# Mutating a minibinder against a HicB-like antitoxin

The target is a bacterial protein containing a HicB-like antitoxin domain.

Target sequence: MTHYIAIIEEAGPEFAVGVWFPDLPGCVSAGDDVDEALRNAPEALALYLEEVEQEGKPLPKPRTLTELKADPEAAEDIRNYIVALIEYPARAHAAE

Starting binder: GSGRLELAYRFNPSDHPREYRRVQALFEEAGGTLEVIKEEDGVFVFKITLPLDPKYQELAEEAVKAFFKLVGFPLGGPLERILEFFREAVAAAQ

A model of the two together, with the target as the first chain:
Amino acid sequence: MTHYIAIIEEAGPEFAVGVWFPDLPGCVSAGDDVDEALRNAPEALALYLEEVEQEGKPLPKPRTLTELKADPEAAEDIRNYIVALIEYPARAHAAE
Amino acid sequence: GSGRLELAYRFNPSDHPREYRRVQALFEEAGGTLEVIKEEDGVFVFKITLPLDPKYQELAEEAVKAFFKLVGFPLGGPLERILEFFREAVAAAQ
Repeated sequence: MTHYIAIIEEAGPEFAVGVWFPDLPGCVSAGDDVDEALRNAPEALALYLEEVEQEGKPLPKPRTLTELKADPEAAEDIRNYIVALIEYPARAHAAE
Repeated sequence: GSGRLELAYRFNPSDHPREYRRVQALFEEAGGTLEVIKEEDGVFVFKITLPLDPKYQELAEEAVKAFFKLVGFPLGGPLERILEFFREAVAAAQ
């Protein structure tokens, strides 16, 4: 099983809660609250990575929290926002 | 090549059809697309494609901002990181 670190941003009651992945630029989910955004995150992750695999490319390397803290921009986000681990189940047979 | 963004959220384009079409047109002007690639249990997955071409970069960024504003997505960290990634990808493609 592969996990990617996600950043969760709550911007206020006038906005959706956003989730994005430092290691998967362009992979995003949202929800009306944190629970919904996190429920949508695995679907967003799976579709994104399935397209990467269909293009014949290796999955992006999931950096650890320690590795992301060494990246100044990711470190800023980790300090200011909720962090979660989102699982990409290897259900696609192309994972080999 | 092209840049890619995928968003999963329960924003339904049919609730704001004119605004959604206007944003789609912005992506088309920028040489890209905005489309729904999946709908399940009220959640829509949107896919955006954009050229990695500095000629279209300003239009592309404006289209992305308009889309995030339409769906109510936060304008802070996630948007800033997506735009930075896009700028870097355009520069790297040169």

Every structure and binding outcome here is computed, and none is measured.

1. What does Arg4Lys do in the binder's first strand? Prediction: The mutant ranks about level with the starting design, which remains the current lead. Arg4 rests against target Glu51 and forms salt bridges with both Glu51 and Glu55. Lysine keeps only the Glu55 bridge, suggesting that the link to Glu51 is dispensable.

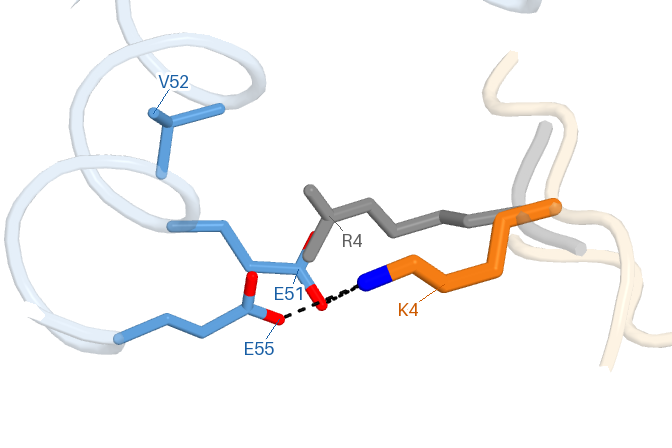
Arg4Lys is shown with the old side chain in gray, the new one in orange, and target Glu51, Val52 and Glu55 in blue. The close-ups each come from a single predicted structure, whose polar contacts are dashed; some don't hold up in repeat predictions, and the text doesn't count them.

2. How does Phe85Met fare in the third helix? Prediction: Modelled binding is essentially unchanged, and phenylalanine stays. The ring lies against target Pro25, while the flexible methionine reaches both Pro25 and Trp20. Either hydrophobic side chain seems adequate.

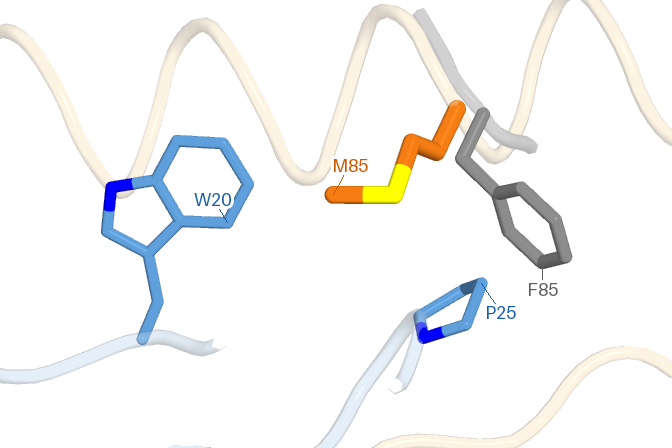
Phe85Met appears beside target Trp20 and Pro25.

3. What about Phe73Leu, in the loop before that helix? Prediction: This mutant scores far above the starting design and becomes the current lead. Phenylalanine touches target Gly18, Val28 and Ala30, whereas leucine sits against Ala16 and Ala30. Nearby contacts rearrange, with binder Pro78 reaching target Tyr81 and binder Ile82 reaching target Pro25. The smaller side chain may let the loop and helix settle more comfortably.

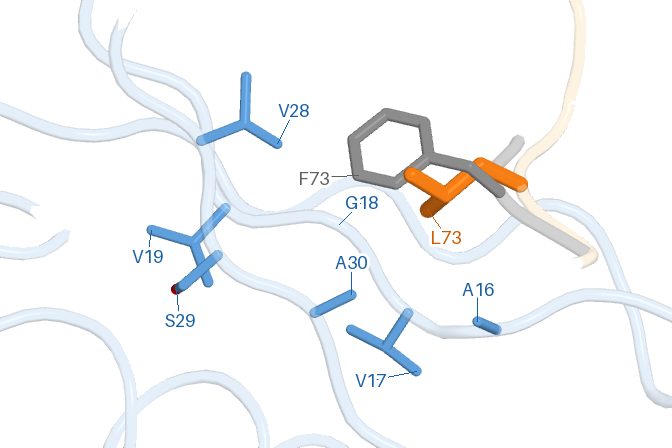
Phe73Leu is drawn with target Ala16, Gly18, Val28 and Ala30.

4. How does Ala8Ser/Lys38Arg/Leu73Phe compare? Prediction: It ranks lower than the current lead and is dropped. In the first strand, serine keeps alanine's backbone hydrogen bonds but trades contact with target Ala44 for Ser29. In the second, arginine preserves the salt bridge to target Glu43 but loses Leu47. Restoring Phe73 reverses the previous gain and plausibly contributes, though the three effects cannot be separated.

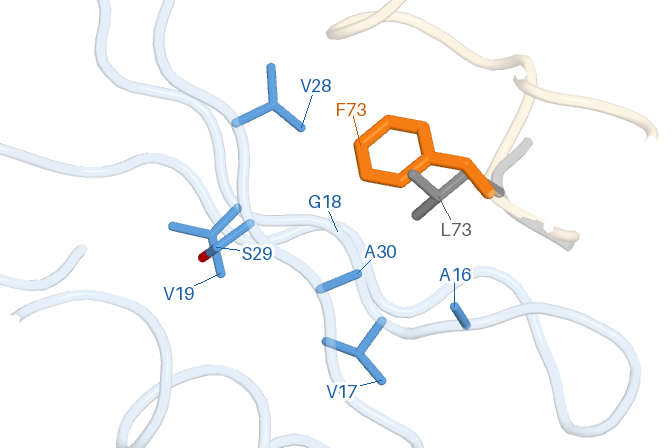
Leu73Phe is shown near target Ala16, Gly18, Val28 and Ala30.

5. What happens with Tyr9Arg/Arg81Lys/Phe85Ser, spanning the first strand and third helix? Prediction: The calculation strongly disfavors the combination. In the current lead, Tyr9 covers target Ala16, Ala30 and Gly31 and hydrogen-bonds to Asp32. Binder Arg81 pairs with target Asp77, and binder Phe85 meets target Pro25. The mutant cannot be placed reliably on the target, so lost hydrophobic packing is only a possible explanation.

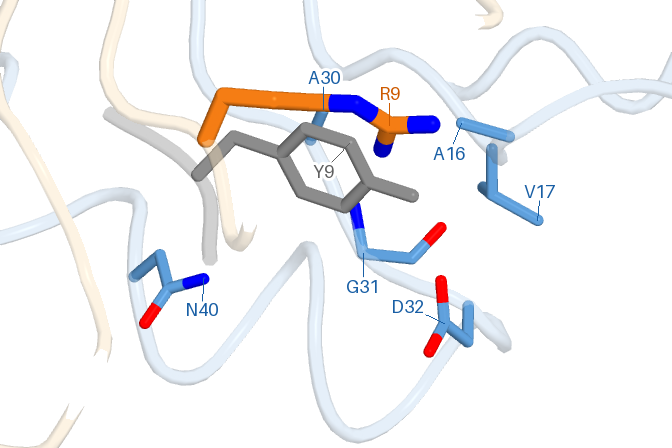
Tyr9Arg, overlaid on the earlier design's pose, appears with target Ala16, Ala30, Gly31 and Asp32.

6. Where does Leu7Phe/Ala8Val/Ala91Glu land? Prediction: It scores far below the current lead. Phe7 exchanges target Ser29 for Ala30, Val8 adds target Asn40, and position 91 in the third helix still makes no lasting contact. Elsewhere, binder Lys38, Val43 and Ile82 lose packing. Extra bulk on the first strand may push its neighbors off the target, but no mutation is tested alone.

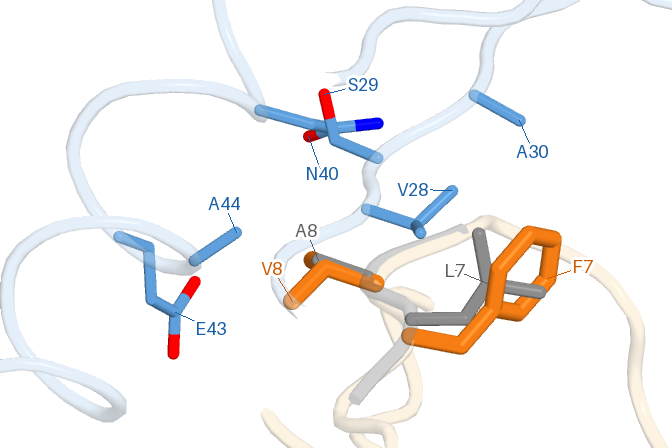
Leu7Phe and Ala8Val are drawn with target Val28, Ser29, Ala30, Asn40 and Ala44.

7. What is the effect of Pro78Val, near the start of the third helix? Prediction: It is predicted to impair binding severely, so the current lead stands. Proline nestles against target Ile7, Glu9, Trp20 and Tyr81. Valine gives up Ile7 and Tyr81 while gaining Gly18, Val28 and a backbone hydrogen bond to Glu9. That exchange does not readily explain so large a drop.

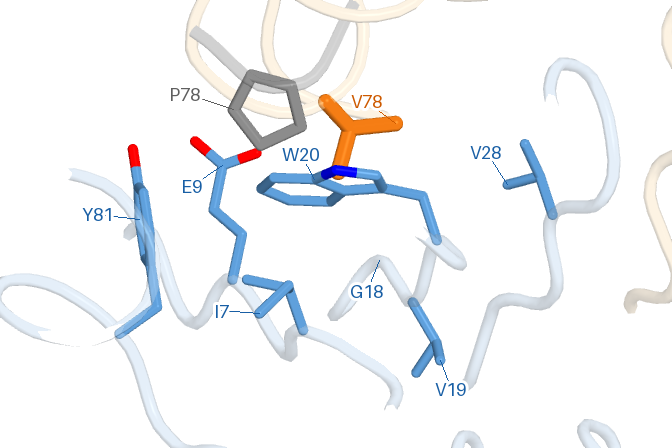
Pro78Val is shown among target Ile7, Glu9, Gly18, Trp20, Val28 and Tyr81.

8. Does Asn12Asp, in the loop after the first strand, change the ranking? Prediction: The mutant roughly ties with the current lead and is not kept. Neither residue touches the target consistently, which probably explains why the added charge matters little.

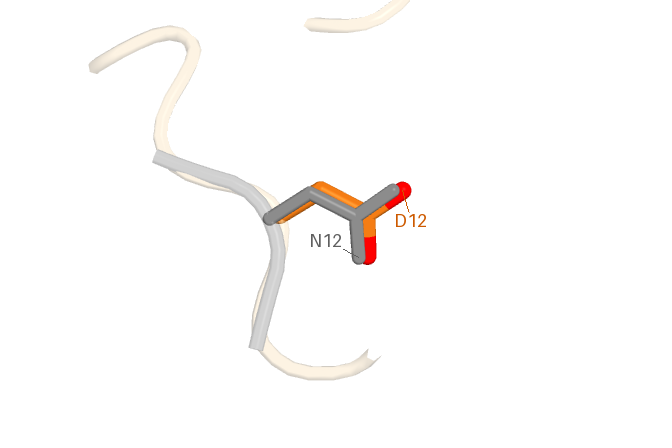
Asn12Asp is shown with no target residue near enough to draw.

9. How does the first strand respond to Glu6Ile? Prediction: The mutation is predicted to improve binding and joins the current lead. Both residues form backbone hydrogen bonds with target Gly26 and Val28 and lean on Tyr48. Glutamate, however, puts a negative charge near target Glu51. Isoleucine likely relieves that repulsion while offering the tyrosine a nonpolar partner.

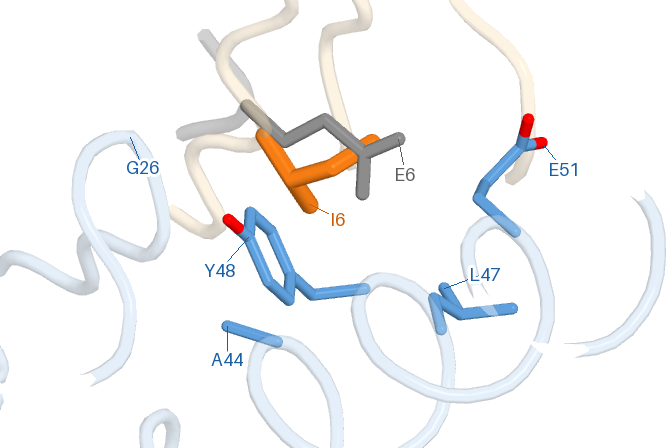
Glu6Ile appears with target Gly26, Ala44, Leu47, Tyr48 and Glu51.

10. What does Gly77Arg do in the third helix? Prediction: The ranking hardly moves, and glycine stays. Glycine only grazes target Glu9 and Tyr81, while arginine forms a salt bridge with target Asp77. Binder Arg81 meanwhile loses a bridge to target Glu76, so the changes may cancel.

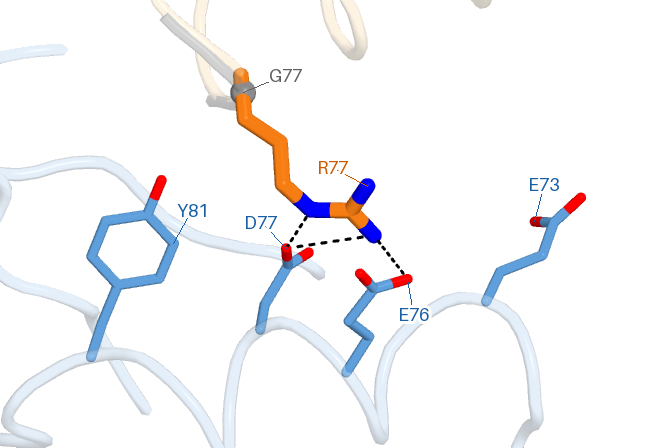
Gly77Arg is drawn near target Glu73, Glu76, Asp77 and Tyr81.

11. And Pro78Arg, one position along? Prediction: This mutant ranks much lower than the current lead. Arginine retains target Glu9 and Trp20 and pairs with Asp77, but loses proline's contacts with Ile7 and Tyr81. A long, charged side chain seems poorly suited to this partly hydrophobic site, even with a salt bridge available.

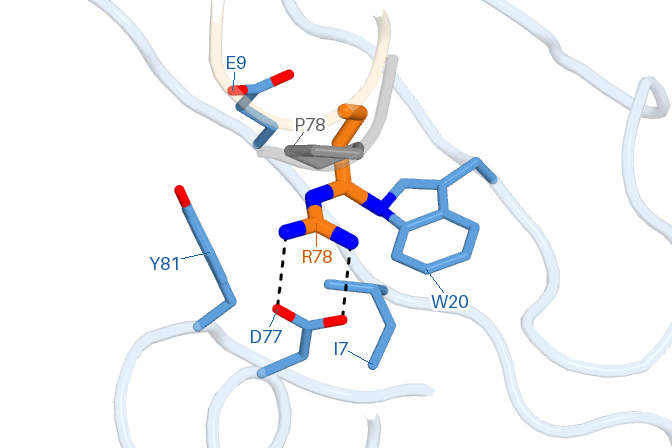
Pro78Arg is shown with target Ile7, Glu9, Trp20, Asp77 and Tyr81.

12. What follows from Arg10Trp, just past the first strand? Prediction: The mutation is heavily disfavored by the calculation. Both side chains lie against target Glu36, but tryptophan replaces the salt bridge with a hydrogen bond. Binder Leu7 and Pro78 also lose some packing. Charge pairing probably matters here, although the ring's bulk could share the blame.

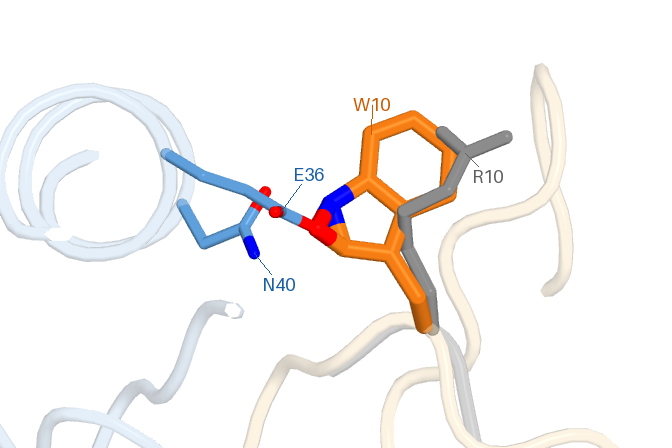
Arg10Trp appears beside target Glu36 and Asn40.

13. How does Gly3Phe/Arg4Leu/Pro78Val perform? Prediction: It scores above the current lead and takes its place. Phe3 covers target Pro25 and Gly26, where glycine has no stable contact. Leu4 keeps target Tyr48 and Glu51, shedding both a salt bridge to Glu55 and a like-charge encounter with Lys57. Val78 meets target Trp20 and Val28, and its backbone hydrogen-bonds to Glu9. Since Pro78Val alone ranks far lower in an earlier background, the strand mutations may outweigh or accommodate it.

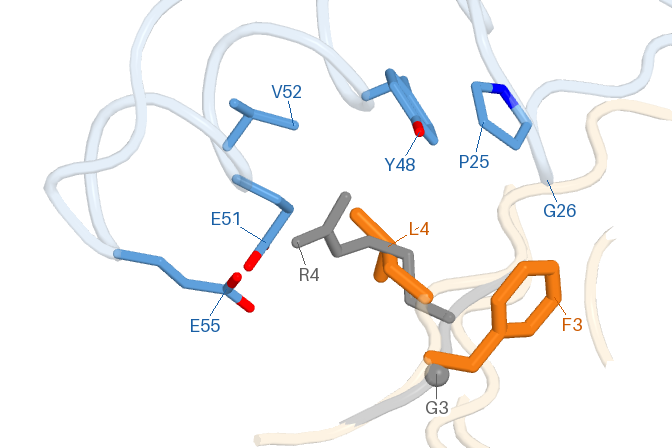
Gly3Phe and Arg4Leu are drawn with target Pro25, Gly26, Tyr48, Glu51 and Glu55.

14. What comes of Leu5Tyr/Gly72Asp/Leu73Arg? Prediction: The trio is predicted to impair binding sharply and is set aside. On the first strand, Tyr5 keeps target Gly26 and adds Val28. In the loop, Asp72 loses glycine's backbone hydrogen bond to target Ala16. Arg73 leaves target Ala30, pairing with Asp32 and hydrogen-bonding to the Pro13 and Phe15 backbones. These polar links may not repay the disturbed loop fit, though the cause is not isolated.

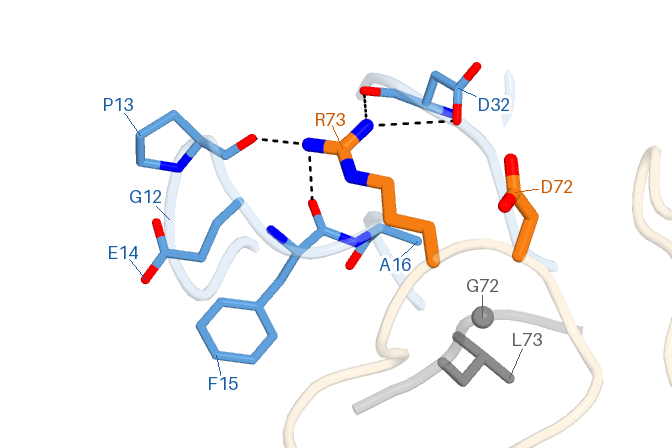
Gly72Asp and Leu73Arg appear with target Pro13, Phe15, Ala16 and Asp32, with the old binder overlaid on the new pose.

15. Where does Tyr9Met rank? Prediction: It comes out about even with the current lead, which keeps tyrosine. Methionine holds on to target Ala30 but loses Ala16, Gly31 and the hydrogen bond to Asp32. The contacts do not explain why this costs so little.

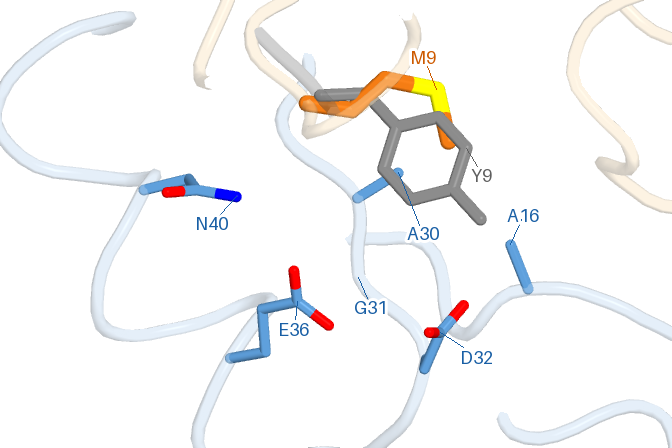
Tyr9Met is shown with target Ala16, Ala30, Gly31 and Asp32.

16. What does Lys47Arg do in the third strand? Prediction: The calculation has no clear preference, so lysine remains. Both residues rest on target Glu51 and form a salt bridge with it, suggesting that either positive side chain serves.

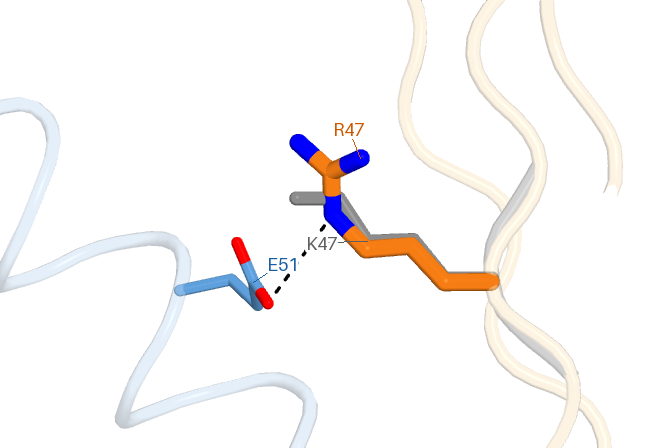
Lys47Arg is drawn beside target Glu51.

17. How does Ile6Val compare? Prediction: Expected binding stays about the same, and isoleucine is retained. Valine loses target Ala44 but preserves the Tyr48 contact and the backbone bonds to Gly26 and Val28. This fits the idea that being nonpolar matters more here than exact size.

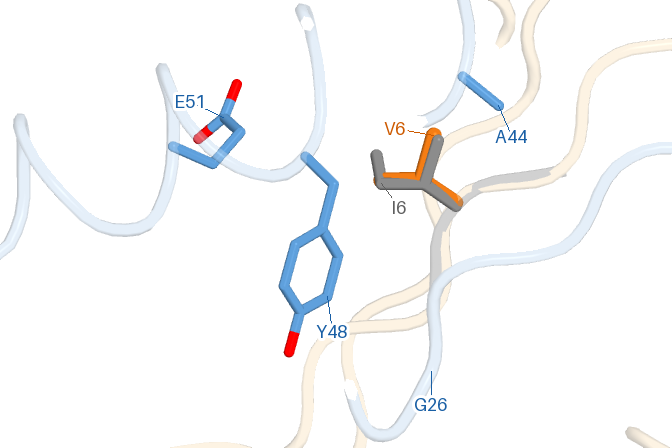
Ile6Val appears with target Gly26, Ala44, Tyr48 and Glu51.

The best design overall carries Gly3Phe/Arg4Leu/Glu6Ile/Phe73Leu/Pro78Val. It ranks far higher than the start, and its interface is predicted with confidence.

Final binder: GSFLLILAYRFNPSDHPREYRRVQALFEEAGGTLEVIKEEDGVFVFKITLPLDPKYQELAEEAVKAFFKLVGLPLGGVLERILEFFREAVAAAQ

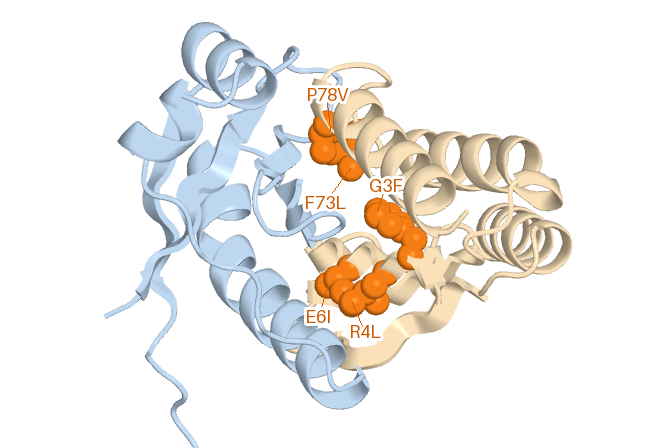
The final complex shows the target in pale blue and the binder in pale orange, with side chains that differ from the start as orange spheres.

The predictions favor a binder whose first strand pairs with target Gly26, Val28 and Ala30 through the backbone of positions 6 and 8. Position 6 suits isoleucine or valine, which meet target Tyr48 without placing a negative charge near Glu51. Binder Phe3 and Leu4 extend this hydrophobic surface, though they are supported only in combination with Val78.

In the binder's loop, the calculation strongly prefers leucine to phenylalanine at 73, beside the backbone hydrogen bond from Gly72. Around these contacts, binder Arg10, Lys38, Lys47 and Arg81 pair with target Glu36, Glu43, Glu51 and Asp77, respectively, with Arg10 having the clearest support. Methionine is tolerated at binder positions 9 and 85, as is arginine at 47.

The predictions argue against tryptophan at 10 and arginine at 78, and against assuming that Val78 helps on its own. More tentatively, since the evidence comes from combined mutations, they discourage extra bulk at 7 and 8 and charged side chains at 72 and 73.